# A nanobody against a DUF4404 family protein

The surface this nanobody covers is mostly helical, with small and hydrophobic side chains bordered by lysines, glutamates and asparagines. It belongs to a DUF4404 family protein from the Bacteroidota/Chlorobiota group. All structures and outcomes here are a model's predictions, plausible but untested by experiment.

Target sequence: MKNTLQEIKDKLTLENAINEDKKRELLALLEELEGEMGIAGSGDEMRNISSQVKRSTEEVIKEEKDPDLIEKVLGDLKDSVTEFEVSHPKLFEKVNNISAMLASMGI

Starting nanobody: QVQLVESGGGLVQAGGSLRLSCAASGSISGAFYMGWYRQAPGKQRELVAAILGSGFIDYADSVKGRFTLSRDNAKNTVYLQMNSLKPEDTAVYYCNVFGDGFYWGQGTQVTVSS

Computed backbone of the complex, before any changes:
């Protein structure tokens, strides 16, 4: 069974409307996050982070974007990792890098 | 709370240059996105350039090769060097920061005459 991050990477790989440099950078950031989540382990918090990354990415890659919704879902993504800033600083950093890339693409 | 102050806009003839600055007046410790958007009257806001915490700089295709984004981390300031300006670059330019929330400046007018 594919995990949530792999599902997102597959969708991005097939996306033709995204600039190739942006797609490549976002895919690289997702692989970095996947590595950090493997170190952090499993749990409801990791599943929530993965779900918020998926939701945020899906809104950003839509042909017709909703910038207000994108700002909201990126806020939710940031909220999902705020408690990990001290305990898992690399995880926090990778989610922030993804959020910044998605913001640049969708708002 | 963060406030953003844009400066450097103005009127310039086509082919000319301008340099925009965006300085944060509060703490943006942990900010992971800083950039510029622009909006012409009656049009949707569009990205011009942004620098991410990863170091990646995202430019709109219409400005690549003409505009250069840079960041002074010590001053919490981003700069947009705009060269070879065209009348179609005319817009209000807004600074944007993504940190503990989204922050927008009030905008600075750039007008490029032919």
């Amino acid at each position: 069974m594919k995990n949530t991050l792999q599902e997102i990477k597959d969708k991005l790989t097939l996306e033709n409307a995204i600039n190739e440099d942006k797609k490549r950078e976002l895919l690289a950031l997702l692989e970095e996050l996947e590595g950090e989540m493997g170190i952090a382990g499993s749990g409801d918090e990791m599943r929530n982070i993965s779900s918020q990354v998926k939701r945020s990415t899906e809104e950003v890659i839509k042909e017709e974007k909703d910038p207000d919704l994108i700002e909201k879902v990126l806020g939710d993504l940031k909220d999902s990792v705020t408690e990990f800033e001290v305990s898992h600083p690399k995880l926090f950093e990778k989610v922030n890098n993804i959020s910044a890339m998605l913001a640049s693409m969708g708002i | 709370q963060v406030q953003l102050v844009e400066s450097g806009g103005g009127l310039v003839q086509a082919g000319g240059s301008l340099r925009l600055s965006c300085a944060a007046s509060g703490s943006i410790s942990g900010a992971f996105y800083m950039g510029w958007y622009r909006q012409a009257p009656g049009k949707q806001r569009e990205l011009v350039a942004a620098i991410l915490g990863s170091g990646f700089i995202d430019y709109a295709d219409s400005v690549k090769g003409r505009f250069t984004l840079s960041r002074d981390n010590a001053k919490n300031t981003v700069y947009l060097q705009m060269n070879s300006l065209k009348p179609e670059d005319t817009a209000v330019y807004y600074c944007n920061v993504f940190g503990d929330g989204f922050y927008w400046g009030q905008g600075t007018q750039v007008t490029v005459s032919s």

Residues are numbered sequentially along each chain, without an antibody numbering scheme. Each design is made from the current lead and compared with it, beginning with the starting nanobody.

## The CDR2 and CDR3 contacts

Problem 1. Binder Leu52 rests on the target's Ala100 and Met101, and binder Phe56 on Lys22, Glu25 and Met101. What do L52Y and F56V do together?

Solution. Predicted affinity is lower, and the model finds no reliable pose. Tyrosine may crowd the site, or valine may cover too little of Met101.

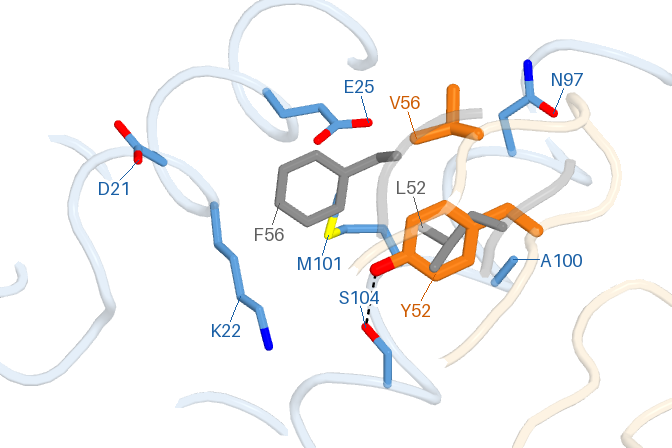
L52Y and F56V near target Lys22, Glu25, Ala100 and Met101, with old side chains gray, new ones orange and target residues blue. Each close-up shows one of several predicted models, with close polar atoms joined by dashes; the discussion ignores those that don't recur across predictions.

Problem 2. Binder Leu52 touches target Ala100 and Met101, while binder Phe98 touches Ser99. How does L52Q with F98W fare?

Solution. This pair has lower predicted affinity and an uncertain binding mode. Either a polar amide on a nonpolar patch or the larger ring could be responsible.

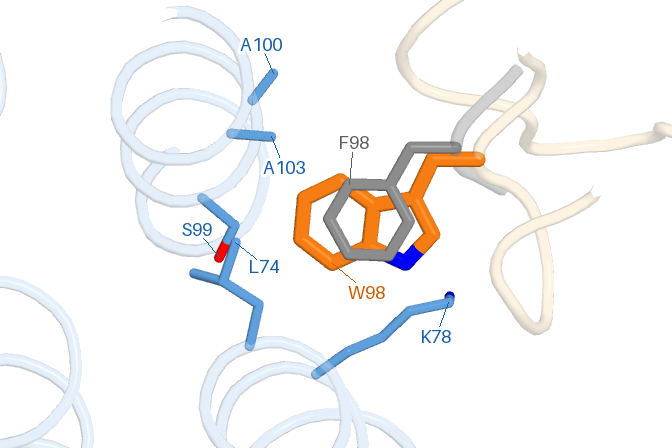
F98W beside target Leu74, Lys78, Ser99 and Ala103.

Problem 3. Binder Phe102 lies against target Glu71, Leu74, Ala103 and Ile107. What follows from F102M?

Solution. Affinity is predicted to be lower, and the complex cannot be placed confidently. Methionine is hydrophobic too, but a flexible chain probably fills this site less well than a flat ring.

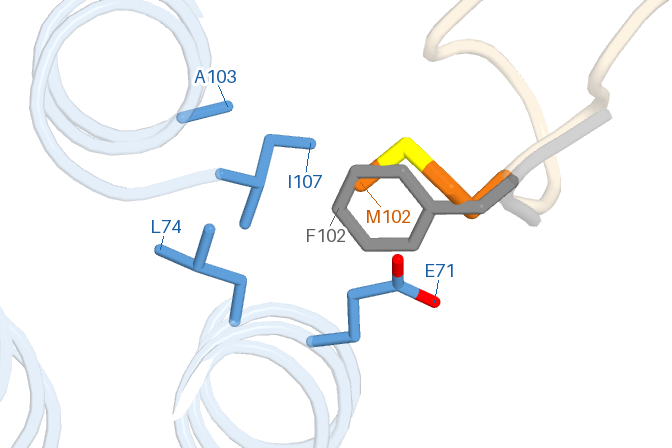
F102M among target Glu71, Leu74, Ala103 and Ile107.

Problem 4. Binder Asp58 forms a salt bridge with target Lys22 and a hydrogen bond with Ser104. What is the effect of D58M?

Solution. The result is lower predicted affinity, with no dependable pose. Methionine cannot reproduce either interaction, which suggests that this spot needs a polar partner.

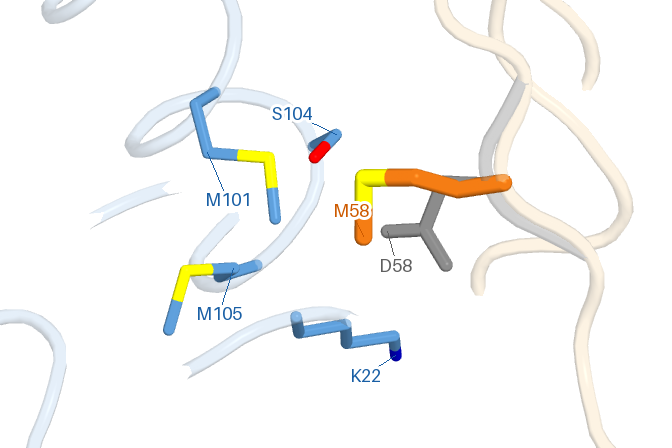
D58M, overlaid on the earlier pose, near target Lys22 and Ser104.

## The aromatic residues of CDR1 and CDR3

Problem 5. Binder Phe32 contacts target Lys78 and Asn96, and binder Phe98 contacts Ser99. What happens with F32S and F98V?

Solution. Predicted affinity is lower and the pose is unresolved. Losing both rings plausibly removes too much nonpolar surface, though their shares cannot be separated.

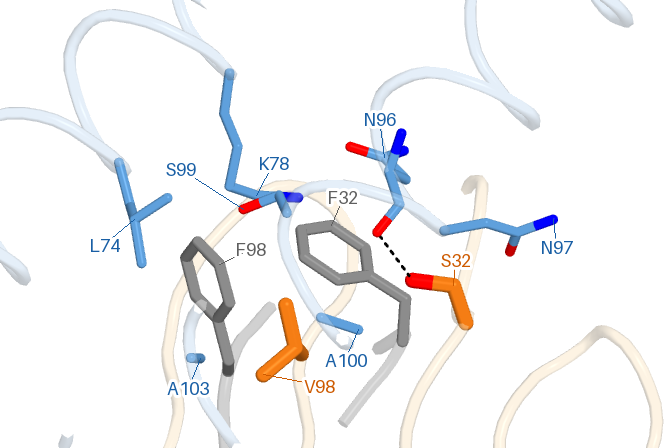
F32S and F98V near target Lys78, Asn96 and Ser99.

Problem 6. What does F32P alone do, replacing the binder ring that meets target Lys78 and Asn96?

Solution. Proline gives lower predicted affinity and no trustworthy pose. It restricts the backbone and lacks an amide hydrogen, so it may distort CDR1.

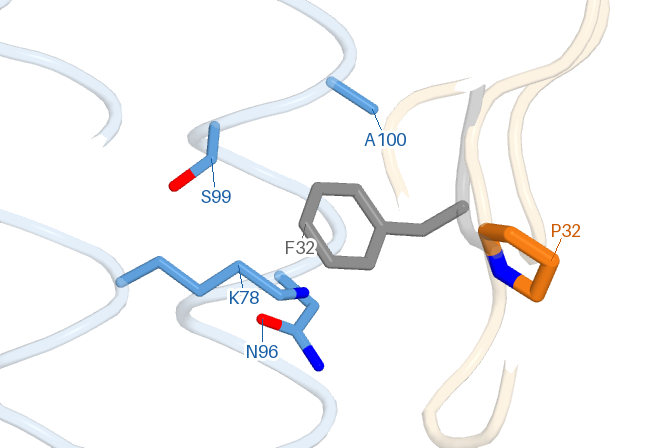
F32P beside target Lys78, Asn96 and Ala100.

Problem 7. How does F102L compare with the binder phenylalanine that touches target Glu71, Leu74, Ala103 and Ile107?

Solution. The model predicts lower affinity and settles on no clear pose. Taken with the methionine result, this implies that the ring's size or shape matters beyond hydrophobicity.

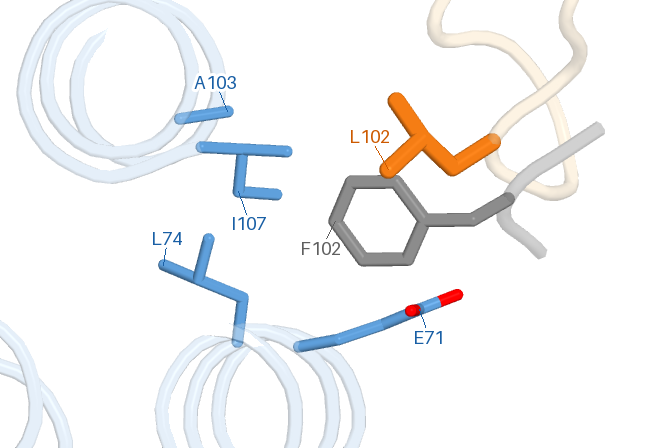
F102L facing target Glu71, Leu74, Ala103 and Ile107.

Problem 8. F32H changes the binder's contact with target Lys78 and Asn96, and F102N its contact around Leu74 and Ile107. What is the combined effect?

Solution. Predicted affinity is lower, and the arrangement of the complex is uncertain. Both sites become more polar, and losing Phe102 could be explanation enough, so histidine cannot be judged separately.

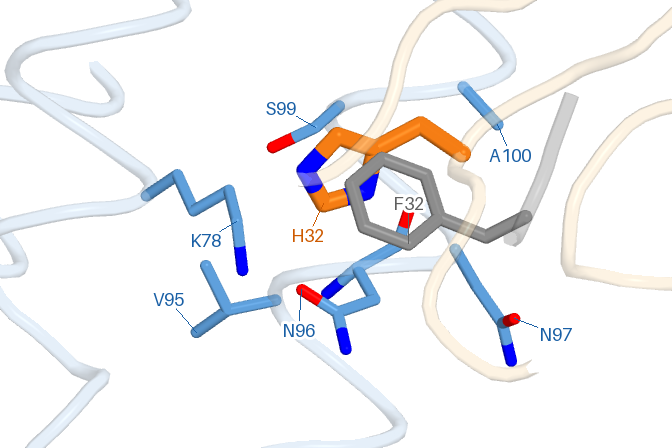
F32H, overlaid on the earlier pose, near target Lys78 and Asn96.

Problem 9. What does F32I do where the binder meets target Lys78 and Asn96?

Solution. Predicted affinity is higher, and this design becomes the current lead. Ile32 keeps the contact with target Asn96 but not Lys78, while binder Phe56 loses Glu25 and Asp58 stops packing against Lys22. These losses do not explain the gain. Perhaps a compact hydrophobic group fits better here, provided it lacks proline's backbone constraint.

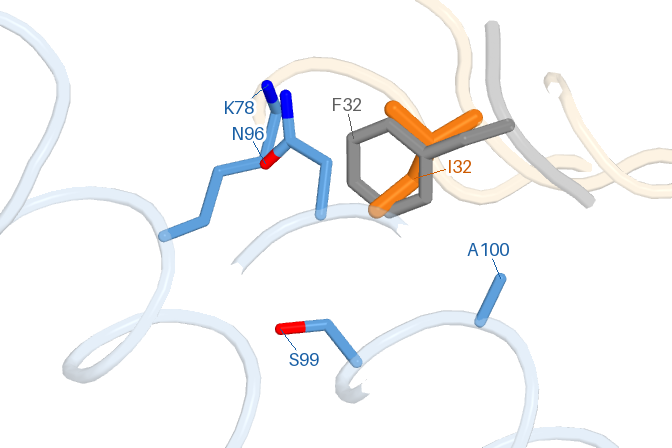
F32I next to target Lys78, Asn96, Ser99 and Ala100.

## The loops around target Asn97 and Lys78

Problem 10. Binder Gly53 has no consistent target contact, and Ser54 only grazes target Asn97. What comes of G53N and S54T?

Solution. The pair yields higher predicted affinity and is carried forward. Asn53 hydrogen-bonds to target Asn97, Thr54 packs against it, and binder Ile32 picks up Lys78 and Ser99. Engaging the amide of Asn97 probably helps, although neither substitution is tested alone.

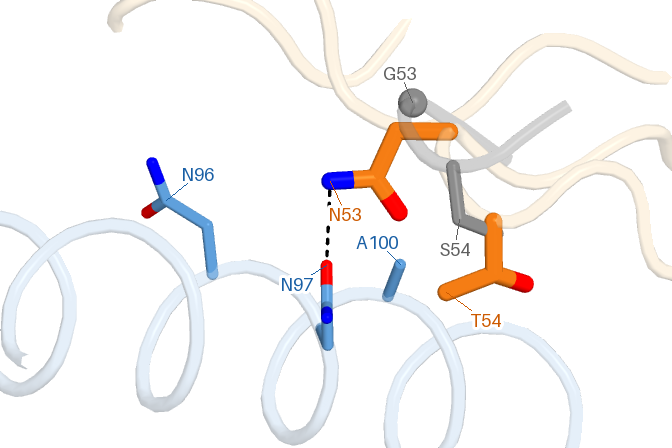
G53N and S54T near target Asn96, Asn97 and Ala100.

Problem 11. Binder Tyr33 covers target Ala100, Ala103 and Ser104, and binder Gly99 brushes Lys78. How do Y33L and G99N perform?

Solution. Here predicted affinity is lower, so the current lead stands. Leu33 retains Ala103 and Ser104 but misses Ala100, and Asn99 remains at the margin. Binder Phe98 gains Ala103 as Ile32 loses Lys78. Uncovering Ala100 may contribute, but the cause is not isolated.

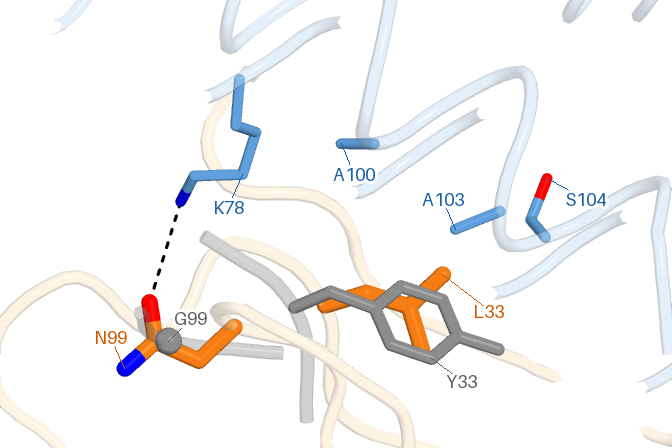
Y33L and G99N with target Lys78, Ala100, Ala103 and Ser104.

Problem 12. Binder Gly99 is only just in reach of target Lys78. What does G99L change?

Solution. Affinity is predicted to be higher, making this the current lead. Leu99 hardly meets Lys78 either, and binder Ile32 loses Lys78, Ser99 and Ala100, so the contacts offer no explanation. Replacing glycine might steady CDR3, though the design with asparagine here shows no net benefit.

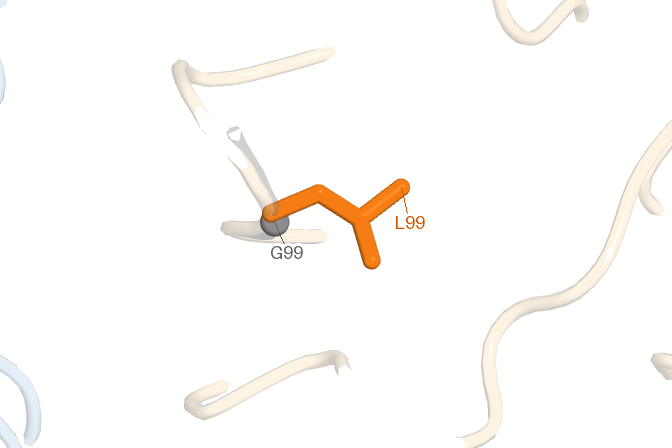
G99L, with no target residue close enough to be drawn.

## The contacts along target Ala100, Ser104 and Ile107

Problem 13. Binder Tyr33 sits on target Ala100, Ala103 and Ser104, and Asp58 pairs with the charge of Lys22. What is the result of Y33A with D58N?

Solution. Predicted affinity is higher, and both substitutions enter the current lead. Ala33 touches only Ala100, while Asn58 packs against and hydrogen-bonds to Lys22 and Ser104. Elsewhere, binder Ile32 regains Ala100, Arg45 forms a salt bridge with Glu71, and Asp61 hydrogen-bonds to Asn19. Removing the ring may let the nanobody settle differently, with the neutral amide supplying polar contacts, but the credit cannot be divided.

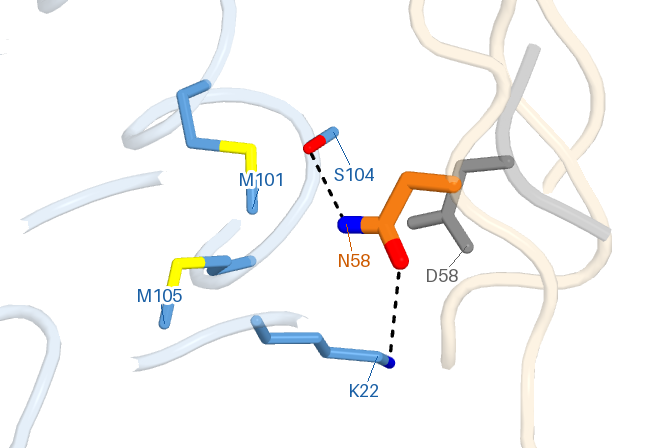
D58N beside target Lys22, Met101, Ser104 and Met105.

Problem 14. Binder Leu52 lies on target Ala100 and Met101, and Asn58 bonds to Lys22 and Ser104. What do L52Y and N58E bring?

Solution. Predicted affinity is much lower, and the current lead is kept. Tyr52 holds leucine's contacts and adds a hydrogen bond to Ser104, while Glu58 makes a salt bridge with Lys22 but leaves Ser104. Binder Phe56 and Phe98 gain packing, yet Ala33 loses Ala100, Arg45 loses Glu71 and Asn53 loses its bond to Asn97. The larger side chains may shift the nanobody at the expense of its wider interface.

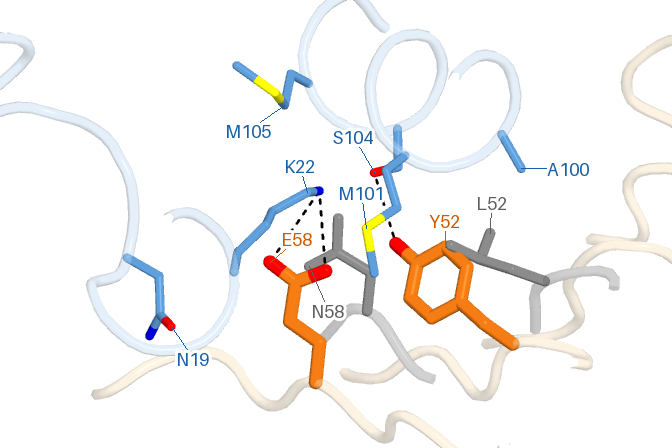
N58E and L52Y near target Lys22, Ala100, Met101 and Ser104.

Problem 15. Binder Ala33 touches target Ala100, and Met34 has no lasting target contact. How does A33Y with M34L compare?

Solution. This design has far lower predicted affinity and is set aside. Tyr33 again covers Ala100, Ala103 and Ser104, and Leu34 makes no steady contact. Binder Asn58 and Asp61 lose their hydrogen bonds to Lys22 and Asn19, and Phe98 loses Ala103. The ring may hold other contacts apart, although Leu34 could also disturb the nanobody's own packing.

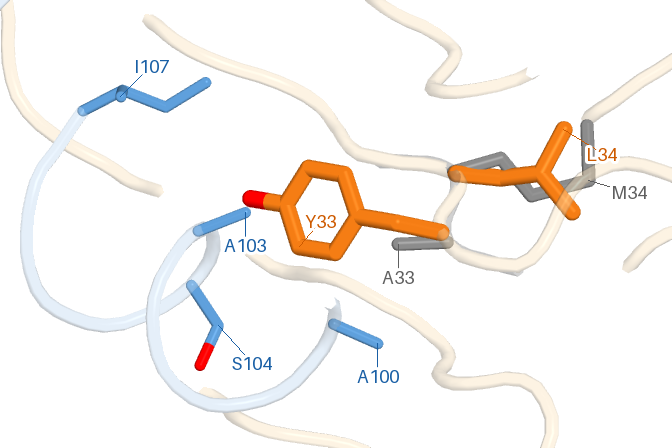
A33Y and M34L near target Ala100, Ala103, Ser104 and Ile107.

Problem 16. Binder Asn96 skims target Ile107, and binder Phe98 now meets Leu74, Lys78, Ser99 and Ala103. What do N96D and F98Y do?

Solution. Predicted affinity is essentially unchanged, and the current lead stays. Asp96 remains marginal, while Tyr98 contacts Ser99, Ala100 and Ala103. Binder Lys64 gains a salt bridge with Asp21, but Ala33 loses Ala100, and Arg45 and Trp104 lose their bonds to Glu71. Gains and losses appear to cancel.

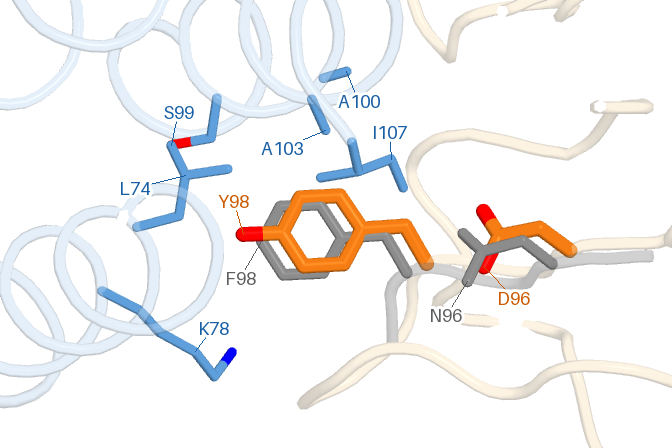
F98Y and N96D with target Leu74, Lys78, Ser99, Ala103 and Ile107.

Problem 17. What does N96L do to a binder residue that only lightly touches target Ile107?

Solution. Leucine brings lower predicted affinity and is not kept. It makes no consistent target contact, although binder Tyr37 gains a hydrogen bond to the backbone of Ala103. The contacts leave the drop unexplained, but a small polar residue may better support CDR3.

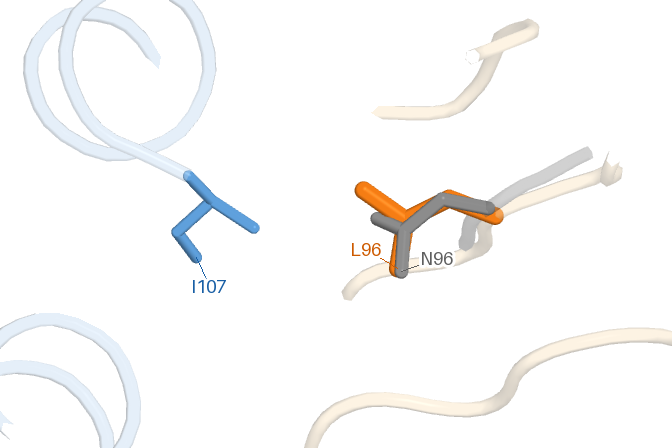
N96L near target Ile107.

## The whole interface

The best design is that of Problem 13, carrying F32I, Y33A, G53N, S54T, D58N and G99L. Its modelled interface is confident, and its predicted affinity is much higher than that of the starting nanobody.

Final sequence: QVQLVESGGGLVQAGGSLRLSCAASGSISGAIAMGWYRQAPGKQRELVAAILNTGFINYADSVKGRFTLSRDNAKNTVYLQMNSLKPEDTAVYYCNVFLDGFYWGQGTQVTVSS

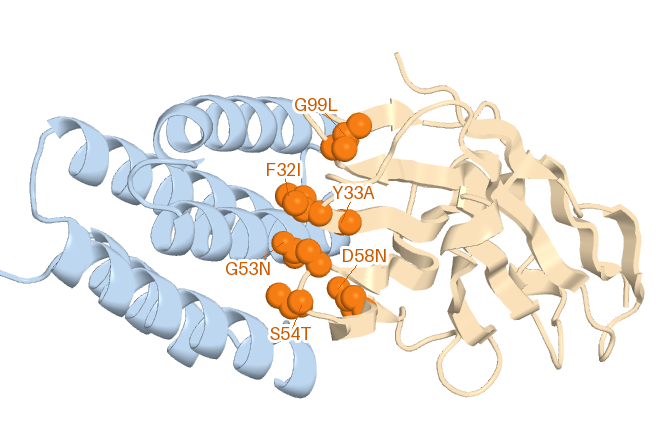
The final complex, with the target pale blue, the binder pale orange and side chains that differ from the start as orange spheres.

The predictions favor hydrophobic cover for the target's nonpolar patches. Binder Phe102 fills the site at target Leu74, Ala103 and Ile107, with an aromatic residue at binder position 98 alongside. Binder Leu52 and Phe56 cover target Met101, while compact Ile32 and small Ala33 meet Ala100. Leucine is favored at binder position 99 despite making little contact.

Around these patches, the predictions favor modestly sized polar groups: binder Asn53 and Thr54 at target Asn97, and binder Asn58 between Lys22 and Ser104. The nanobody framework contributes too, with Arg45 and Trp104 at target Glu71, Tyr37 at Ile107 and Asp61 at Asn19.

The predictions disfavor replacing binder Phe102 with methionine or leucine, and placing proline at 32, methionine at 58 or leucine at 96. Tyrosine at binder position 52, or restored at 33, also looks unfavorable, though that evidence comes only from paired substitutions.